Student: The target is a DUF2849 domain-containing protein from Myxococcota: MANWIVTANRLSDGAVVYLRGDRGWTGDLQQARSLGDAQAADDLLAWARGQEAVICDPYLSEVGVEGARLIPLTARERIRAEGPRPTLQRLGYLPEREAAPARAAVG

The starting design is a helical minibinder: GFSEEEKEFLREAAEQYRAYEVLSKLRKELKFTTNKEFVLYVKRYGSKGTKEYLTLYLDFISVKRQMSKEEREVLIKLIKEYEKEQQ

Folding the sequences together gives this model.
Amino acid sequence: MANWIVTANRLSDGAVVYLRGDRGWTGDLQQARSLGDAQAADDLLAWARGQEAVICDPYLSEVGVEGARLIPLTARERIRAEGPRPTLQRLGYLPEREAAPARAAVG
Amino acid sequence: GFSEEEKEFLREAAEQYRAYEVLSKLRKELKFTTNKEFVLYVKRYGSKGTKEYLTLYLDFISVKRQMSKEEREVLIKLIKEYEKEQQ
Repeated sequence: MANWIVTANRLSDGAVVYLRGDRGWTGDLQQARSLGDAQAADDLLAWARGQEAVICDPYLSEVGVEGARLIPLTARERIRAEGPRPTLQRLGYLPEREAAPARAAVG
Repeated sequence: GFSEEEKEFLREAAEQYRAYEVLSKLRKELKFTTNKEFVLYVKRYGSKGTKEYLTLYLDFISVKRQMSKEEREVLIKLIKEYEKEQQ
């Protein structure tokens, strides 16, 4: 069964962000508030549309669920969630690189 | 040619890159120094077509922030090759 999350872009830096349950914005899809009820999802989106000082173009995105993980269902949403590098590496266009420490995304 | 997975990925990346190219030229012509000011301007005054590019533009800015210059050039070269094959 599909679930819904709210996503947008942060105005200050363009970053892809997801709405958490505490009404903060995060860059980490796995921290997003996921809703199975369409009306609840619509209500959350309506609230997000009032956040024009912080974010741009909020919309509902359908996600899959595998265990505890939220799964992007389209190429667009995969690129938004993880950037293009993991796909380019898997396809052999970029080498494996020593990763810099990830910064925690918080709303 | 490209596999189906590559085509799906590159089609989306190409849309983002094209939006980025179009809106970056406009931002420079209008002399906005920050993306925030430019985005707010587009939301208020932009044509419907220009506004439709806005999320794609911001998505490509996010891509640029995540990749080195060299990695971005690999991606852009692939996008251009993909676009050439679609004609």

Where do they meet?

Tutor: The site spans the target's strands and loops around Asn9 to Val16 and Glu52 to Asp57, plus a largely helical stretch from Ala75 to Leu94. Every structure and binding outcome here is computed, not measured.

Student: In the binder's third helix, Leu58 packs against the target's Asn9, Gly14 and Cys56. What does L58N do?

Tutor: Predicted affinity increases, making this the current lead. Asn58 loses the Cys56 contact, but binder Asn35 and Lys36 gain hydrogen bonds to the target backbone at Leu11 and Ala53. The smaller, polar residue may let helix 2 settle closer.

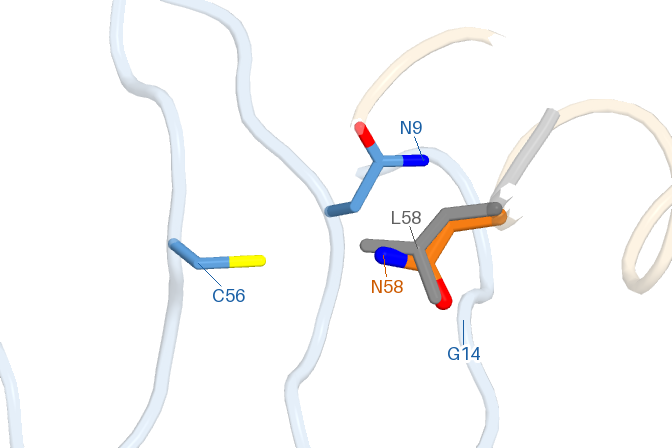
L58N beside target Asn9, Gly14 and Cys56, with the old side chain gray, the new orange and the target blue. Dashes in these pictures mark polar contacts in a single prediction; only those that persist from model to model count as bonds in the text.

Student: Binder Lys36 hydrogen-bonds to those two backbone sites and packs against Leu11. What about K36E?

Tutor: Computed binding is about unchanged, so the lead stays. Glu36 loses the Ala53 bond but keeps both Leu11 interactions, which apparently need no positive charge.

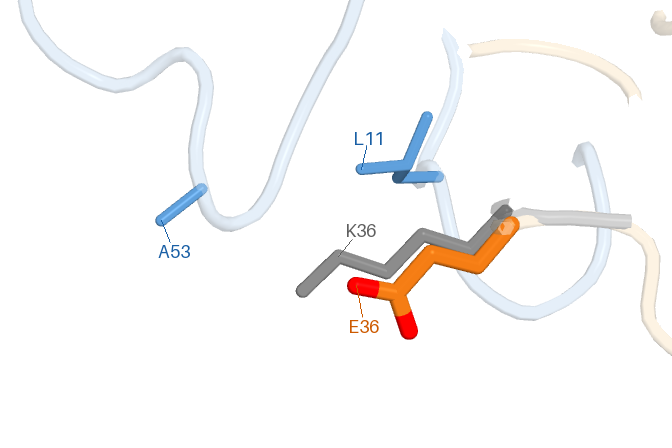
K36E near target Leu11 and Ala53.

Student: And M67L, where a binder loop rests on the target's Pro84?

Tutor: Predicted affinity holds level. Leu67 also touches Pro84, so either hydrophobic side chain seems to serve.

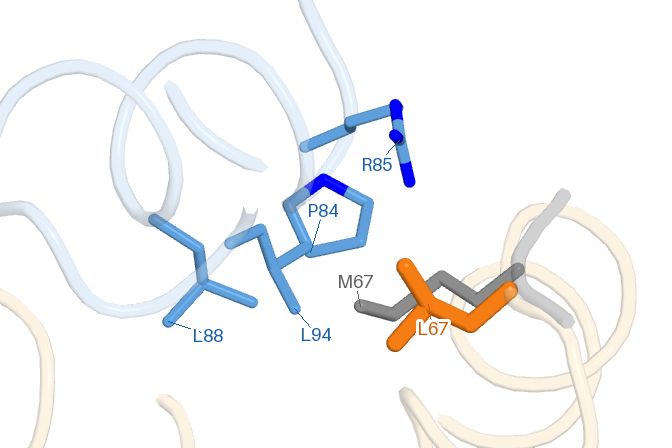
M67L near target Pro84 and Leu88.

Student: One variant combines F9W, D59V, I61F and E71L. On the target, Phe9 contacts Ile79, Pro84, Thr87 and Leu88; Asp59 bonds to Asn9 and Arg80; Ile61 grazes Asp13; and Glu71 pairs with Arg85 and Arg97 and touches Leu94.

Tutor: Computed binding goes down sharply, and no reliable docked structure emerges. Crowding by tryptophan or losing two acidic partners for target arginines could be responsible, but the edits cannot be separated.

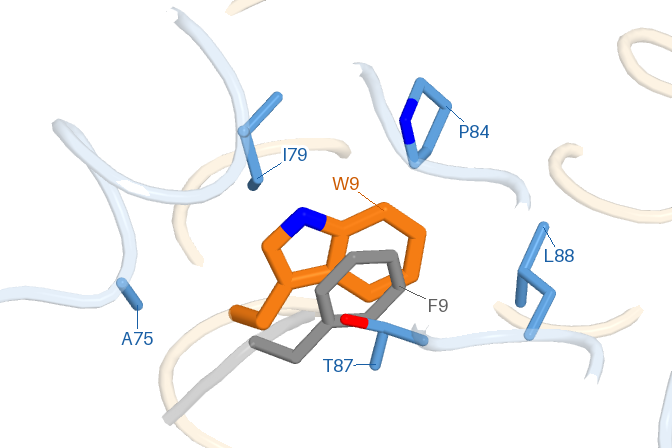
F9W laid onto the earlier design's pose, near target Ile79, Pro84, Thr87 and Leu88.

Student: Binder Asn35 hydrogen-bonds to the target's Leu11 backbone. How does N35I fare?

Tutor: It is expected to be a weaker binder. Ile35 makes no lasting contact, and neighboring Lys36 loses both its hydrogen bonds. Asparagine's amide probably anchors this part of helix 2.

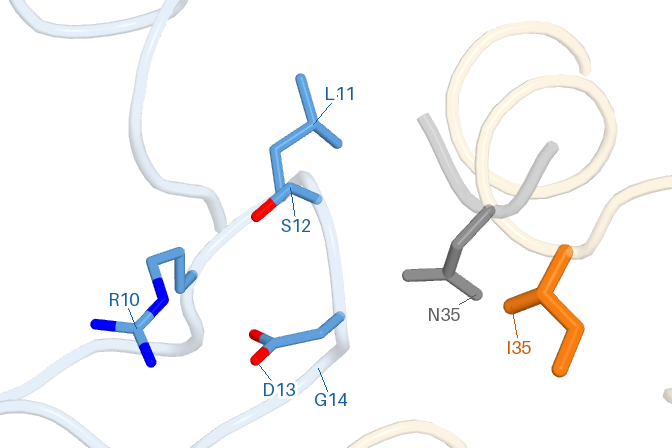
N35I beside target Arg10 to Gly14.

Student: Consider E5K, S62A, E71D and V74R. Binder Glu5 pairs with target Arg90, Ser62 brushes Gly14 to Val16, and Val74 joins Glu71, with its arginine pairings, on Leu94.

Tutor: Predicted affinity decreases greatly. Lys5 loses the salt bridge, and the shorter Asp71 keeps Arg85 but not Arg97. Ala62 changes little, while Arg74 trades Leu94 for Pro95 and the Tyr93 backbone. Lost charge pairing may contribute, though no edit is isolated.

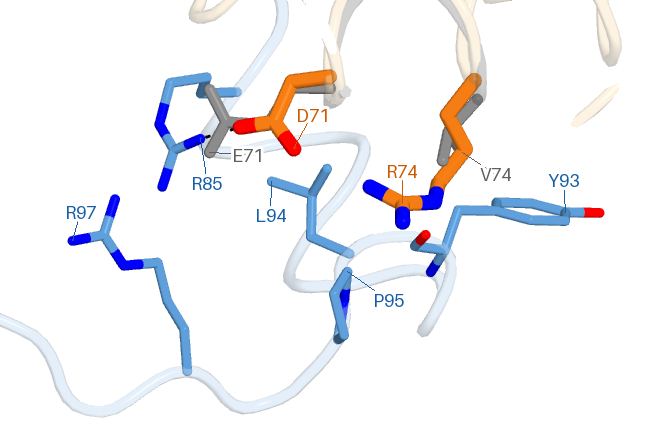
E71D and V74R near target Arg85, Tyr93, Leu94 and Arg97.

Student: What about Q66L, M67S, E71K and L75I? Binder Gln66 has a backbone hydrogen bond with target Arg85, Glu71's partner. Met67 touches Pro84, and Leu75 touches Pro84 and Leu88.

Tutor: This is expected to be a far weaker binder. Leu66 loses contact and Ser67 hardly reaches Pro84, although Ile75 keeps both partners. Lys71 puts positive charge beside Arg85, so repulsion is one plausible contributor.

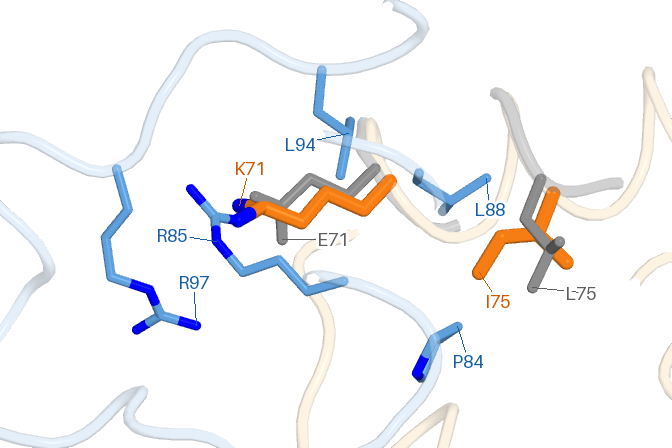
E71K and L75I near target Pro84, Arg85 and Leu88.

Student: And L75V alone, at that helix 4 contact with target Pro84 and Leu88?

Tutor: Computed binding goes down. Val75 loses Pro84 and only skims Leu88, so it is probably too short for this hydrophobic patch.

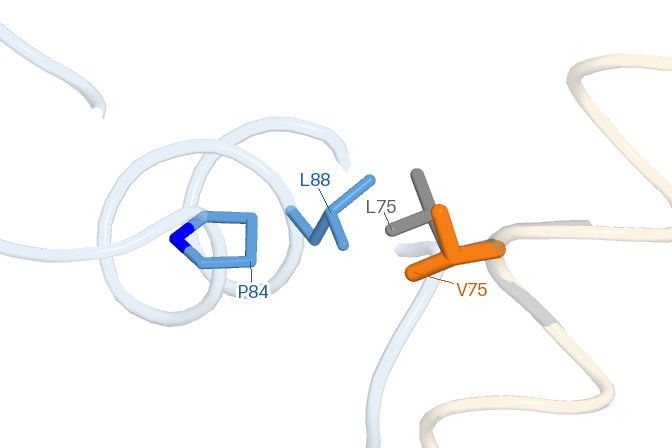
L75V beside target Pro84 and Leu88.

Student: Take Q16M, T34S, R44K and L56N. Binder Gln16 grazes target Ile79, and the other three have no persistent target contact.

Tutor: Predicted affinity increases, and all four edits enter the current lead. Met16 packs against the target's Arg76 and Ile79, Asn56 hydrogen-bonds to Arg76, and binder Asp59 gains a salt bridge to it. Ser34 and Lys44 still make no stable contact. Surrounding Arg76 likely helps, but no single edit can take the credit.

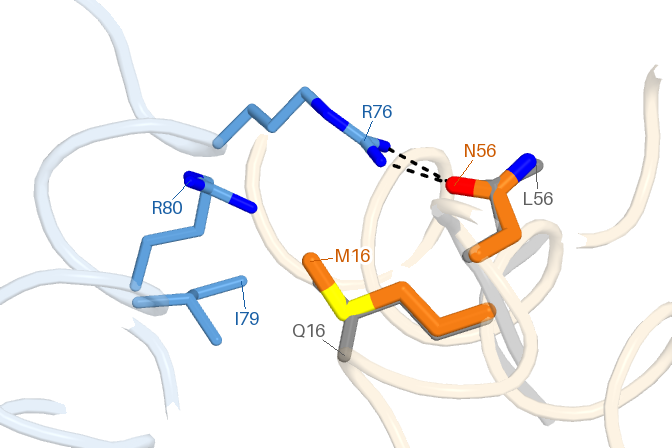
Q16M and L56N near target Arg76, Ile79 and Arg80.

Student: Binder Ser62 now sits against target Ala15. What happens with S62Y?

Tutor: Computed binding barely moves. Tyr62 reaches Val16 too, suggesting room for a ring but little reward.

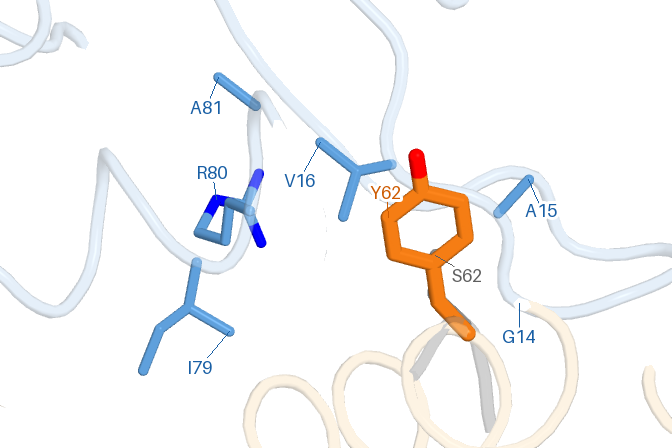
S62Y near target Ala15 and Val16.

Student: How about E5W, T55Y, S62V and V63R? The binder's Glu5 pairs with target Arg90, Thr55 hydrogen-bonds to Asp57, Ser62 touches Ala15, and Val63 touches Pro84.

Tutor: Predicted affinity decreases steeply. Trp5 contacts the target's Thr87 and Leu91, Tyr55 moves to Tyr59 and Arg76, Val62 keeps Ala15, and Arg63 bonds to the Ile79 and Arg80 backbone. These contacts may not repay losing the original Arg90 and Asp57 bonds, but the blame is unresolved.

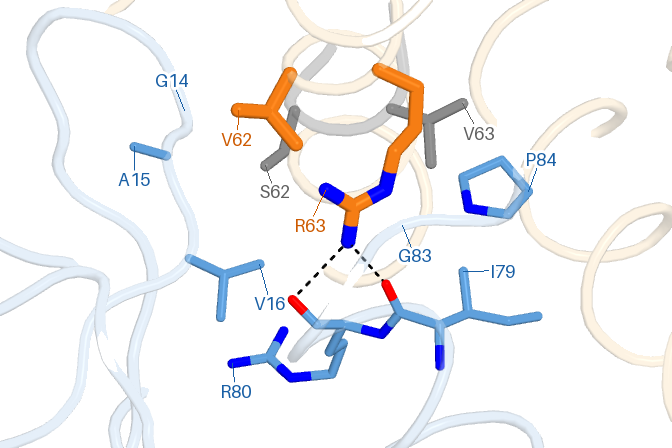
V63R and S62V near target Ala15, Ile79, Arg80 and Pro84.

Student: Binder Phe2 just brushes target Tyr93. What does F2I do?

Tutor: Computed binding stays much the same. Ile2 loses that contact, which was probably marginal.

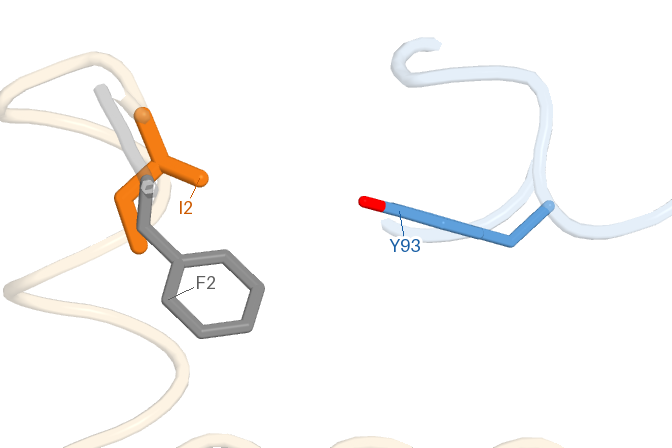
F2I near target Tyr93.

Student: Another variant has E6D, E29K, K36E and N58L. Binder Glu6 bonds to target Tyr93, Glu29 has no regular partner, Lys36 holds Leu11 and Ala53, and Asn58 touches Asn9 and Gly14.

Tutor: It is expected to be a weaker binder. Asp6 keeps Tyr93, Lys29 stays unengaged, and Glu36 only packs against Leu11. Leu58 regains Cys56, while binder Val39 and Leu40 lose contacts. Undoing L58N is a reasonable suspect given its earlier effect, though not isolated here.

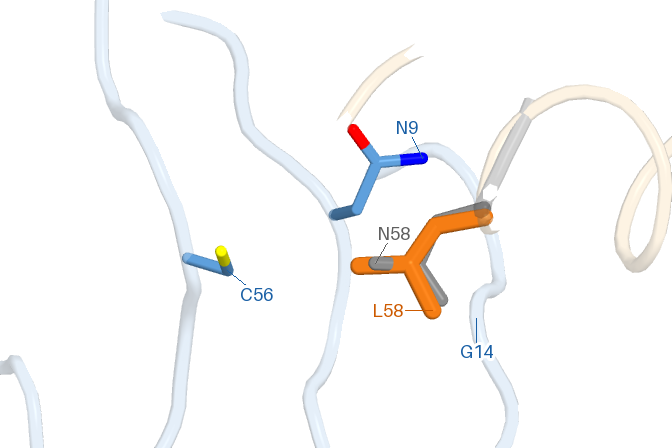
N58L beside target Asn9, Gly14 and Cys56.

Student: And V63T, where the binder's valine meets target Pro84?

Tutor: Predicted affinity is essentially unchanged. Thr63 keeps that contact, probably because its shape is similar, although binder Thr55 loses a backbone bond with target Asp57.

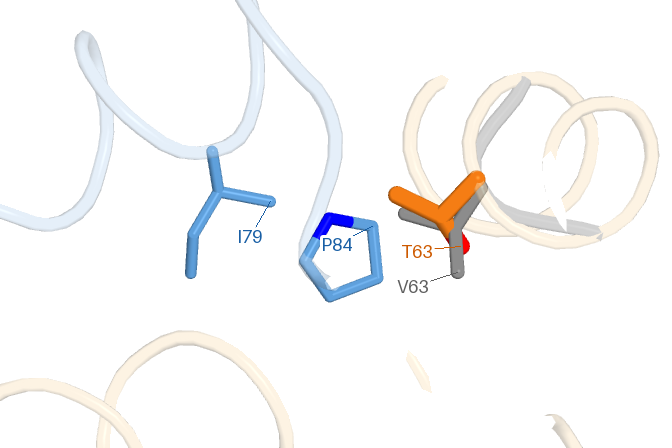
V63T near target Ile79 and Pro84.

Student: What about K36E alone on the current lead, where Lys36 still holds target Leu11 and Ala53?

Tutor: Again, computed binding holds steady. Glu36 keeps Leu11 and drops Ala53, so the latter bond looks dispensable.

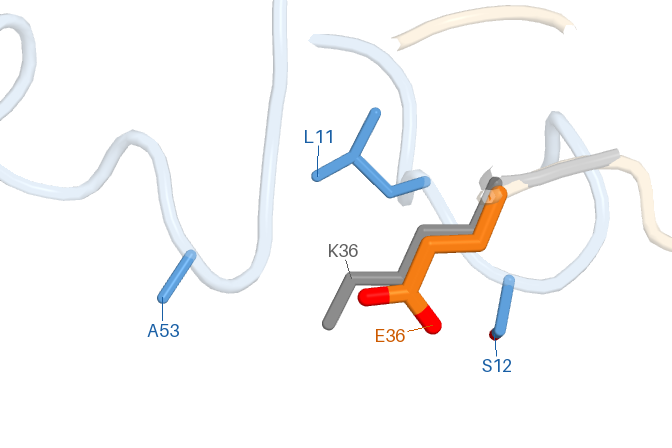
K36E beside target Leu11, Ser12 and Ala53.

Student: Consider G49E, S62N, R65K and Q66A. Binder Gly49 has no stable contact, Ser62 touches target Ala15, Arg65 pairs with Asp13, and Gln66 bonds to the Gly83 backbone.

Tutor: Predicted affinity remains about the same. Glu49 stays uninvolved, Asn62 adds a bond to the target's Val16 backbone, Lys65 preserves the salt bridge, and Ala66 makes a backbone bond with Arg97. The gains and losses may simply balance.

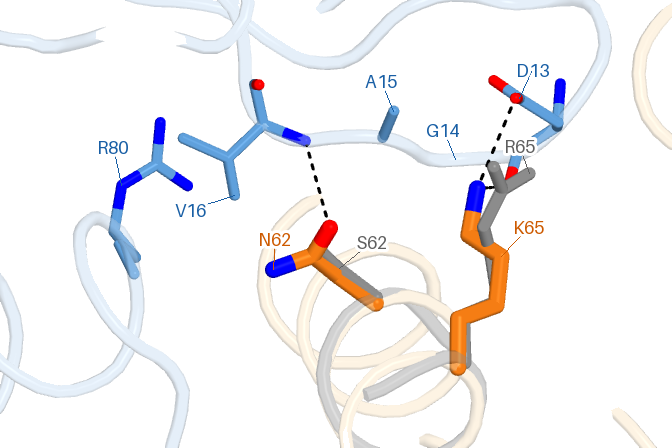
S62N and R65K near target Asp13, Ala15 and Val16.

Student: Which design comes out best?

Tutor: The one carrying L58N, Q16M, T34S, R44K and L56N. It has a confidently modelled interface and is expected to be a stronger binder than the start: GFSEEEKEFLREAAEMYRAYEVLSKLRKELKFTSNKEFVLYVKKYGSKGTKEYLTNYNDFISVKRQMSKEEREVLIKLIKEYEKEQQ

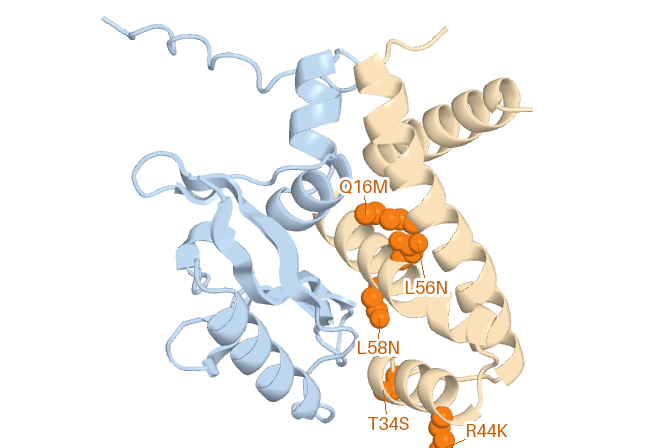
The final complex, with the target pale blue, the binder pale orange and side chains that differ from the start as orange spheres.

Student: So what does this target want?

Tutor: The predictions favor asparagine at binder positions 35 and 58, beside the target's Asn9 to Gly14 stretch, and leucine over valine at 75, against Pro84 and Leu88. Binder Phe9 and Met16 cover hydrophobic surface around target Ile79, and Asn56 bonds to Arg76. Acidic residues at binder positions 5, 59 and 71 meet target arginines. Support for these last six positions comes only from contacts and combined edits.

Binder positions 2, 36, 62, 63 and 67 tolerate the single edits tried. The predictions argue against isoleucine at 35, a shortened side chain at 75, and combinations that strip away acidic partners for the target's arginines.